Mutating an antibody Fv against a STAS/SEC14 domain-containing protein

The target was a STAS/SEC14 domain-containing protein from Bacteroidota: MDRYKILWKNEHIGRLTKIIPDMSYLEGTWEPNSTDLAQKFTDLISNFDTKSVMLNPIKGIRAILEDQNSYQTHISVISLGVNNELLVKKIIEESAIEWLLKNVPEE

The starting Fv, with each chain numbered sequentially: VH: QVQLQQSDAELVKPGASVKISCKASGYSLNPYPMHWAKQKPEQGLEWIGYIITLVGITKYNEKFKGKATLTADKSSSTAYMQLNSLTSEDSAVYFCKRPRANHWGQGTTLTVSS VL: DIQMTQSPASLSVSVGETVTITCRASENDAFYFAWYQQKQGKSPQLLVYAASNLFDGVPSRFSGSGSGTQYSLKINSLQSEDFGSYYCQHSTDDYSTFGGGTRLEIK

Modelled complex:
């Protein structure tokens, strides 16, 4: 069973399930929790400019992907498609992570 | 239902170029990477690279830089791979593939013969 | 570049037997590891993704295992439709390599 938790604003807001990795991209089914914060995140990722985020993922809607071993990875949401198909890009470059920690406020 | 339809088999001479197409139906090409792979007869598969059709971002296996050029036409939902300076080593079946499993094109056979 | 050593290259077995196919990666940097089946004249089909997850519709007689540099695909109680070629795939965020393949034939 392959499922990942999505954390946003330090809360578990849902899961990414049926995950198919593709290099630095992950695709899966978005399963939000029933909380107000999870709904806010879902609304936010439903309405943004995917082209702009693909060109500069660090400036997109960011979250934490937590695997079954509690390893956490910074991600940027690329698109939410039909049938809750979620595409995210892992932010794994060490310099990009250091920049995020120093320069971008928590959302 | 997603389907990827590739262009027909090609028979070409050494030194020529060829452009293989991969057309998607029932699925948006937008943010998903489109991958290409090479399979020589009686040999394994080799990853060539991908293109993200929405923005034109590409990534190549270093072995194929200069040999392959990936492009796309978003309006026709078609990805292309151009192969240049063909030799007999380029004779193979070429596949396009979407990130979801079992979304492979049917393959395009390229034969380079003098 | 990452080298993938897949073994055996070919195997003759009878229906009902159990087979194991192995892949060894030259580096311990696997981000994604998968197994594919390819029937003659057809495109590859995903069997196992992320080392041990069965793709939807794949029979439970297939199983994947391994970590680090060693991975295995096991087929229990082999059926007539299981004959064909099998390939492993190793991917990092930047590169992908396939194993050389295993041709599984009826004895």
């Amino acid at each position: 069973m392959d499922r990942y938790k999505i954390l946003w604003k330090n809360e578990h807001i849902g899961r990414l399930t049926k995950i198919i990795p593709d290099m630095s991209y992950l695709e899966g089914t978005w399963e939000p929790n029933s909380t107000d914060l999870a709904q806010k995140f879902t609304d936010l990722i439903s309405n943004f400019d995917t082209k702009s985020v693909m060109l500069n993922p660090i400036k997109g809607i960011r979250a934490i992907l937590e695997d079954q071993n509690s390893y956490q990875t910074h991600i940027s949401v690329i698109s939410l498609g039909v049938n809750n198909e979620l595409l995210v890009k892992k932010i794994i470059e060490e310099s990009a992570i250091e920049w995020l920690l120093k320069n971008v406020p928590e959302e | 239902q997603v389907q990827l339809q590739q262009s027909d088999a090609e028979l070409v001479k050494p030194g020529a170029s060829v452009k293989i197409s991969c057309k998607a139906s029932g699925y948006s090409l937008n943010p998903y990477p489109m991958h290409w792979a090479k399979q020589k007869p009686e040999q394994g598969l080799e990853w060539i690279g991908y293109i993200i059709t929405l923005v034109g971002i590409t990534k190549y296996n270093e072995k194929f830089k200069g040999k392959a050029t990936l492009t796309a036409d978003k309006s026709s939902s078609t990805a292309y791979m151009q192969l240049n300076s063909l030799t007999s080593e380029d004779s193979a079946v070429y596949f396009c593939k979407r990130p979801r499993a079992n979304h492979w094109g049917q393959g395009t056979t390229l034969t380079v013969s003098s | 570049d990452i080298q993938m050593t897949q073994s055996p290259a070919s195997l003759s077995v009878s229906v009902g037997e159990t087979v194991t196919i192995t892949c060894r990666a030259s580096e311990n940097d696997a981000f994604y590891f998968a197994w594919y089946q390819q029937k003659q004249g057809k495109s590859p089909q995903l069997l196992v993704y992320a080392a041990s997850n069965l793709f939807d519709g794949v029979p439970s007689r297939f199983s994947g295992s391994g970590s680090g540099t060693q991975y295995s695909l096991k087929i229990n109680s082999l059926q007539s439709e299981d004959f064909g070629s099998y390939y492993c795939q190793h991917s990092t965020d930047d590169y992908s390599t396939f194993g050389g393949g295993t041709r599984l034939e009826i004895k």

All structures and outcomes described here are computed predictions that have not been verified by measurement.

1. Heavy V55→D, in CDR-H2, was predicted to make the antibody far less potent at binding than the starting design. Valine had rested against the target's helical residues K51, M54 and L55, and with aspartate no reliable pose emerged. Burying a charge beside methionine and leucine probably cost more than the nearby lysine could repay, and valine stayed.

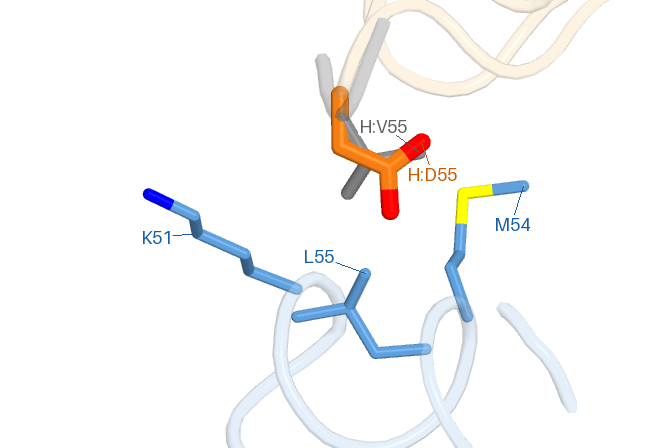
Heavy V55→D laid onto the earlier pose, with the old side chain gray, the new one orange and target K51, M54 and L55 blue. Here and below, any dashes link polar atoms that lie close in one sampled model; only those that persist from model to model count as bonds in the text.

2. Following light Y49→M, in the framework, predicted affinity stayed close to that of the working design. Both side chains only grazed target I19, so there was apparently little to lose or gain in this pose. Tyrosine was retained.

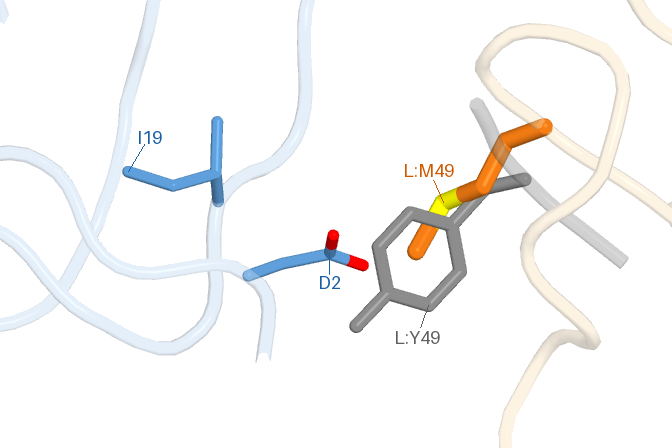
Light Y49→M beside target D2 and I19.

3. Light D93→F, in CDR-L3, made for a far worse predicted binder and was dropped. Aspartate had formed a salt bridge with target K90 while lying against M23, S24 and I92. The mutant could not be placed with confidence, plausibly because phenylalanine removed the charge pair and crowded its neighbours.

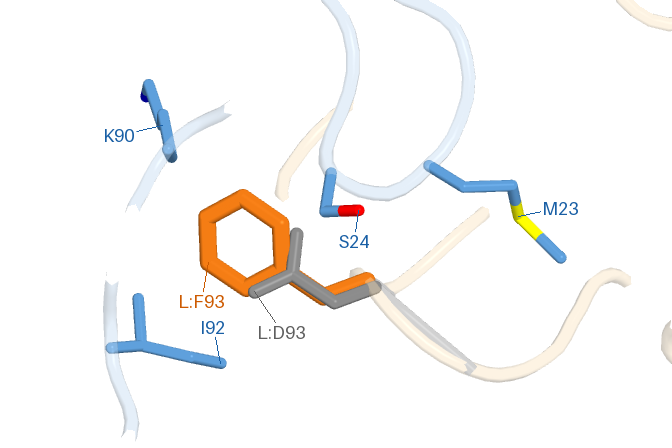
Light D93→F with target M23, S24, K90 and I92.

4. With light F31→Y, in CDR-L1, binding was expected to be comparable. Either ring leaned on target K90, and the added hydroxyl brought no evident benefit. The working design kept phenylalanine.

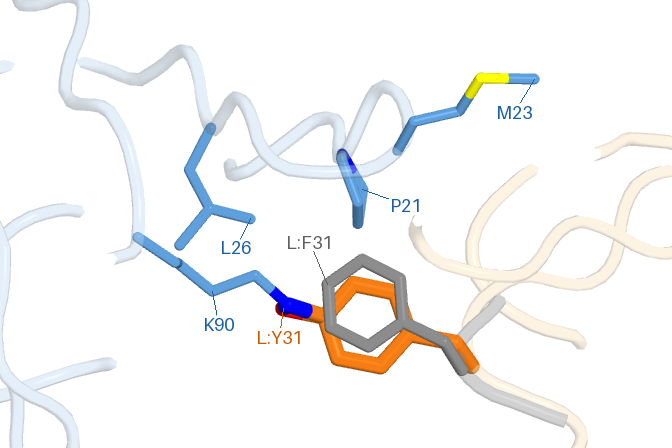
Light F31→Y with target P21, M23, L26 and K90.

5. Light D94→Y, in CDR-L3, left the modelled antibody about as sticky as before. Aspartate had brushed target M23, whereas tyrosine settled against target I92, and neighbouring light D93 lost its packing with target S24. Gain and loss may have cancelled, and the mutation was not kept.

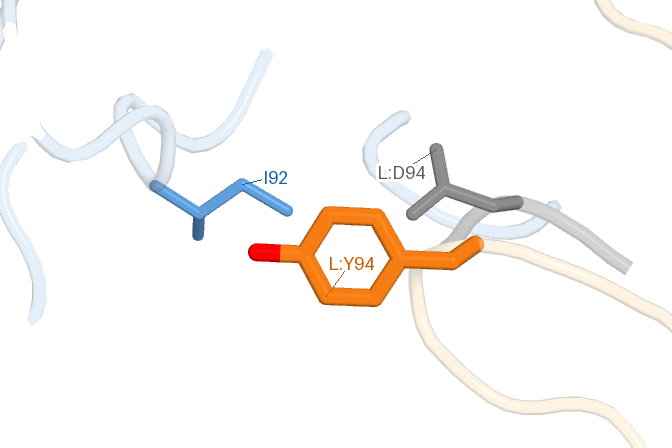
Light D94→Y beside target I92.

6. For light Y95→S, in CDR-L3, computed binding was essentially unaltered. Both residues only skimmed target M23, suggesting that the large ring contributed little. Elsewhere, light Y49 gained packing against target I19 and heavy H35 lost it against target M23. Tyrosine stayed.

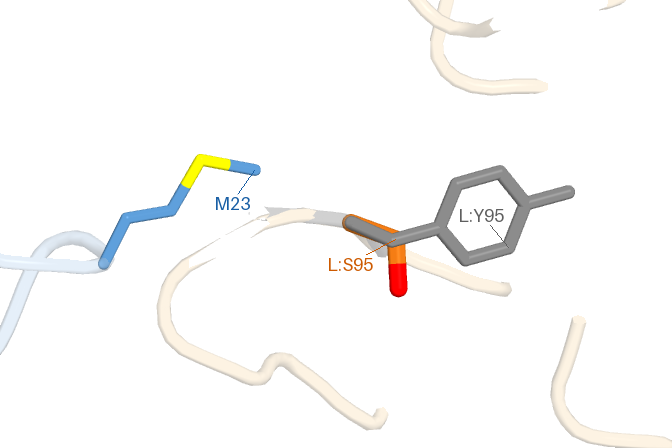
Light Y95→S beside target M23.

7. Heavy P99→A, in CDR-H3, was predicted to render the antibody more potent at binding. Alanine touched target D22 as proline had, but adjacent heavy R98 gained salt bridges to target E27 and E85, and heavy P31 reached target S79. Removing proline's backbone constraint may have let the loop present its arginine to those acidic strand residues. This became the working design.

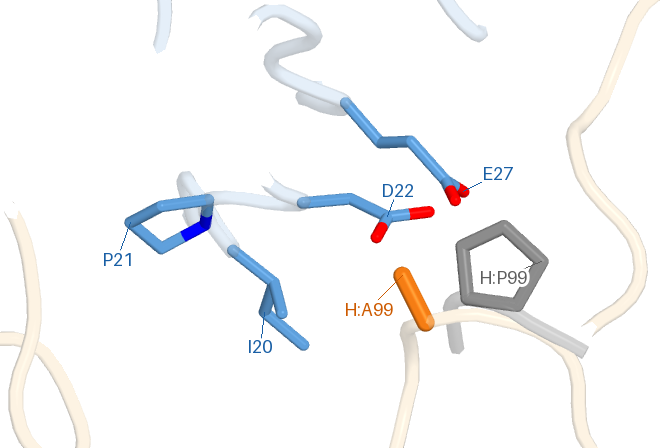
Heavy P99→A with target I20, P21, D22 and E27.

8. After heavy R100→S, in CDR-H3, predicted affinity was roughly maintained. Arginine's contact with target I20 and salt bridge to E85 gave way to serine's packing and hydrogen bond with target E27. Heavy R98, already paired with both glutamates, may have made a second positive charge dispensable here. Arginine was retained.

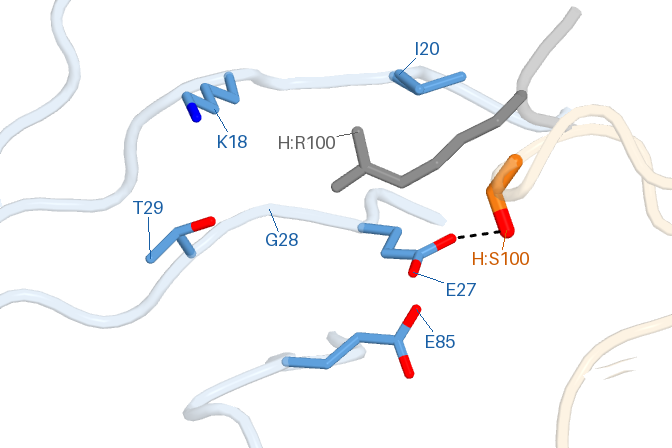
Heavy R100→S with nearby target residues, including I20, E27 and E85.

9. Light D94→N made for a practically unchanged predicted binder and was set aside. Aspartate's glancing touch on target M23 disappeared, and asparagine found no steady partner. Heavy P31 also lost contact with target T50, I78 and S79, at no apparent cost. As in design 5, the charge at light 94 seemed unimportant.

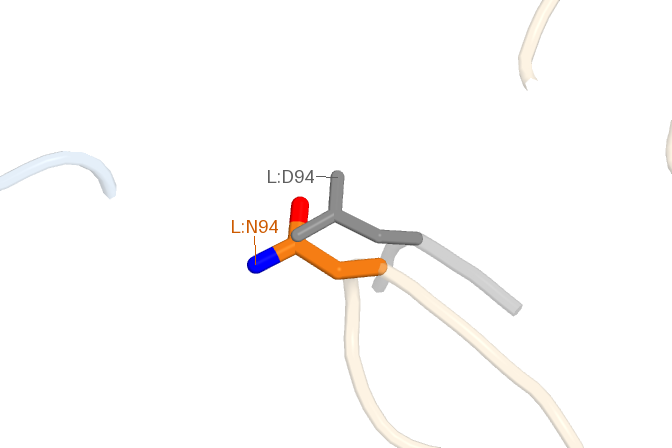
Light D94→N, with no target residue close enough to be drawn.

10. With heavy V55→Q, binding was expected to be far poorer. Valine's fit against target K51, M54 and L55 was replaced by no dependable pose. Because glutamine is neutral, charge alone could not explain both this result and design 1. The helical patch seemed to prefer a compact, nonpolar side chain, and valine stayed.

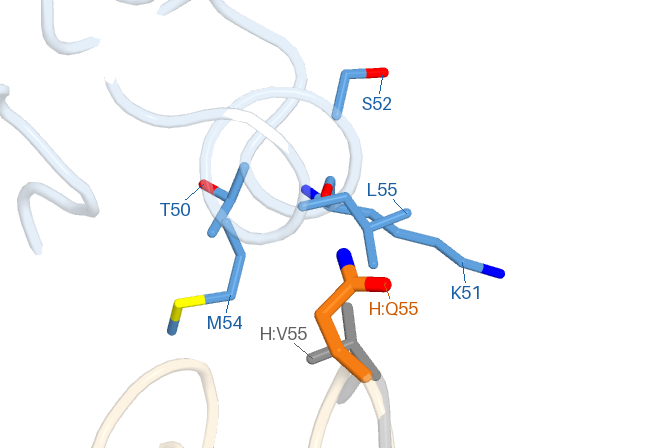
Heavy V55→Q laid onto the earlier pose, with target T50, K51, S52, M54 and L55.

11. Heavy H35→I, in CDR-H1, rendered the modelled antibody far less sticky and was rejected. Histidine had hydrogen-bonded to target D22 and nestled against both D22 and M23, while the mutant had no trustworthy pose. Isoleucine cannot supply that bond, which may have left the target's carboxylate without a polar partner.

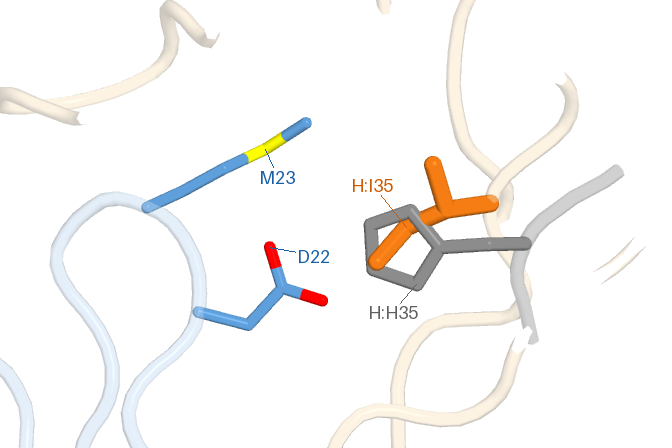
Heavy H35→I beside target D22 and M23.

12. For light Y32→R, in CDR-L1, the computed result was tighter binding. Tyrosine had lain against target P21, whereas arginine sat near the like charge of target K90, so the local contacts did not explain the gain. It may have arisen elsewhere: heavy Y27 met target V82, light F31 met target Y4 and light N53 met target D2, although heavy L54 left target K51. The mutation joined heavy P99→A in the working design.

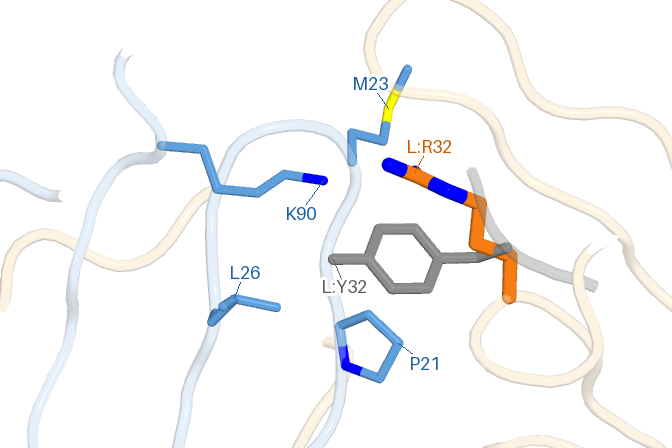
Light Y32→R with target P21, M23, L26 and K90.

13. Heavy P33→G, in CDR-H1, was predicted to yield a more potent binder. Proline had pressed on target D22 and Y25; glycine made no steady contact, and the pose shifted. Salt bridges formed from heavy R100 to target E27 and from light D29 to target K90, while heavy Y27 left target V82 and heavy P31 left target T50 and M54. A smaller, more flexible residue may have allowed the antibody to reseat. Glycine was carried forward.

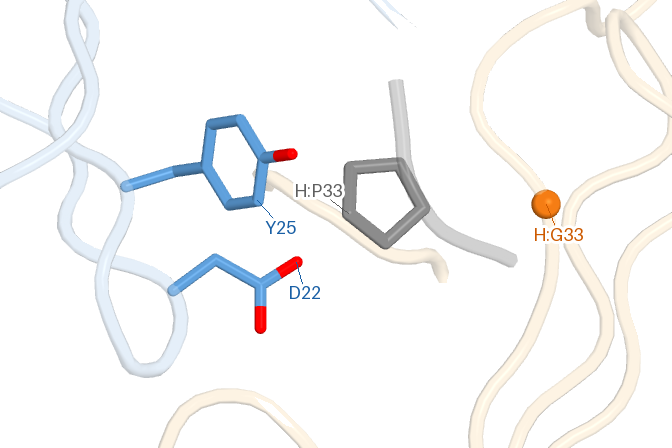
Heavy P33→G beside target D22 and Y25.

14. Following heavy G33→L, predicted affinity decreased relative to the working design. Unlike glycine, leucine lay against target D22, M23 and Y25, and the pose shifted again. Heavy P31 regained target T50 and M54, but light D29 lost its salt bridge to target K90 and light F31 left target L65. Like proline, leucine may have propped the antibody in a less favorable position despite touching more of the target itself. Glycine stayed.

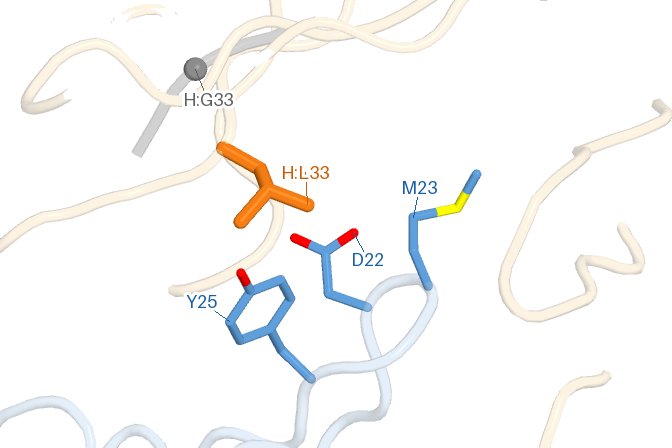
Heavy G33→L with target D22, M23 and Y25.

15. Light S91→T, in CDR-L3, made for a far worse predicted binder. Both residues sat against target M23, but CDR-L1 lost packing: light D29 with target K90, light F31 with target L65, and light R32 with target M23. The extra methyl group may have disturbed that loop in a tight space. Serine was retained.

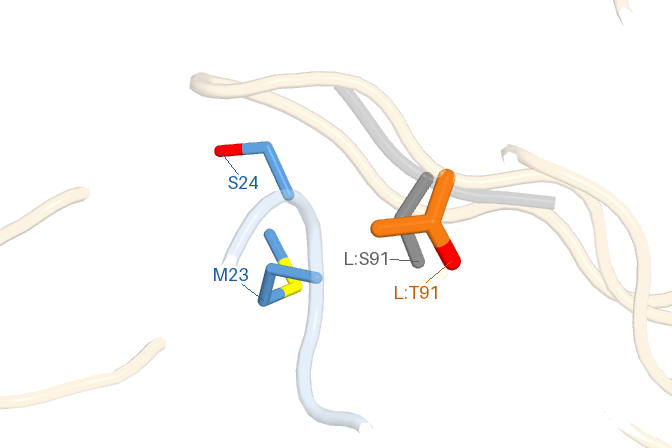
Light S91→T beside target M23 and S24.

16. With heavy R100→K, binding was expected to be far poorer, so arginine stayed. Arginine had contacted target D22 and L87, with a backbone hydrogen bond to D22 and a salt bridge to E27. Lysine paired with target E27 and E85 but lost the other contacts, and light R32 let go of target M23 and S24. Positive charge alone was apparently insufficient. Serine had been tolerated in design 8, so arginine's shape may have become important only after the pose shifted.

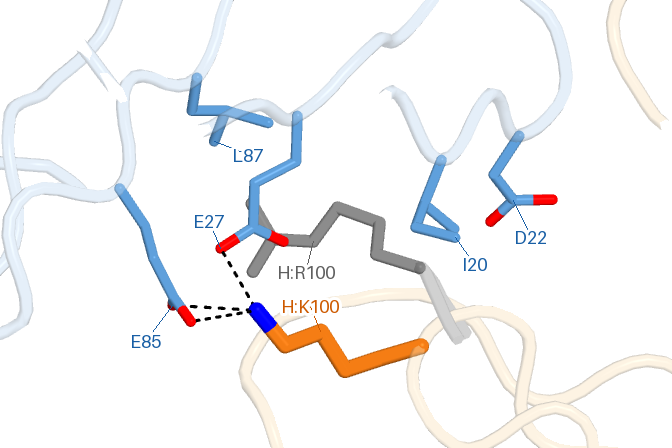
Heavy R100→K with target I20, D22, E27, E85 and L87.

The best overall was design 13, which combined heavy P99→A, light Y32→R and heavy P33→G and was predicted to bind far better than the start, with a confidently modelled interface.

Its sequence was: VH: QVQLQQSDAELVKPGASVKISCKASGYSLNPYGMHWAKQKPEQGLEWIGYIITLVGITKYNEKFKGKATLTADKSSSTAYMQLNSLTSEDSAVYFCKRARANHWGQGTTLTVSS VL: DIQMTQSPASLSVSVGETVTITCRASENDAFRFAWYQQKQGKSPQLLVYAASNLFDGVPSRFSGSGSGTQYSLKINSLQSEDFGSYYCQHSTDDYSTFGGGTRLEIK

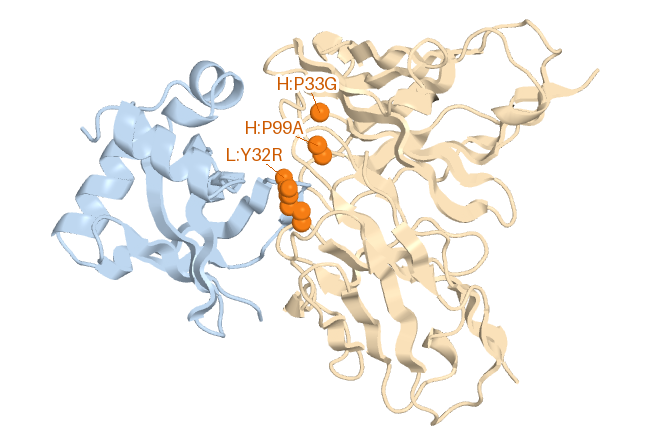
The whole final complex, with the target pale blue, the binder pale orange and the side chains that differ from the start as orange spheres.

The predictions favored a binder that closely surrounded the target's P21–S24 loop. Heavy H35 offered a hydrogen bond to target D22, heavy Y50 and a small serine at light 91 lay against target M23, and light R32 hydrogen-bonded to target S24. Around this centre, the final pose paired complementary charges: heavy R100 with target E27, light D29 with target K90, and light D93 with target K89. Nonpolar contacts included compact heavy V55 against target K51 and L55, and aromatic light F31 against target L26 and L65.

The predictions also favored glycine at heavy 33 and alanine at heavy 99 over the original prolines, while light 94 and 95 tolerated the changes tried. They argued against polar residues at heavy 55, hydrophobic replacements for heavy H35 or light D93, and added bulk at heavy 33. In the final pose, even the conservative choices of threonine at light 91 and lysine at heavy 100 were strongly disfavored.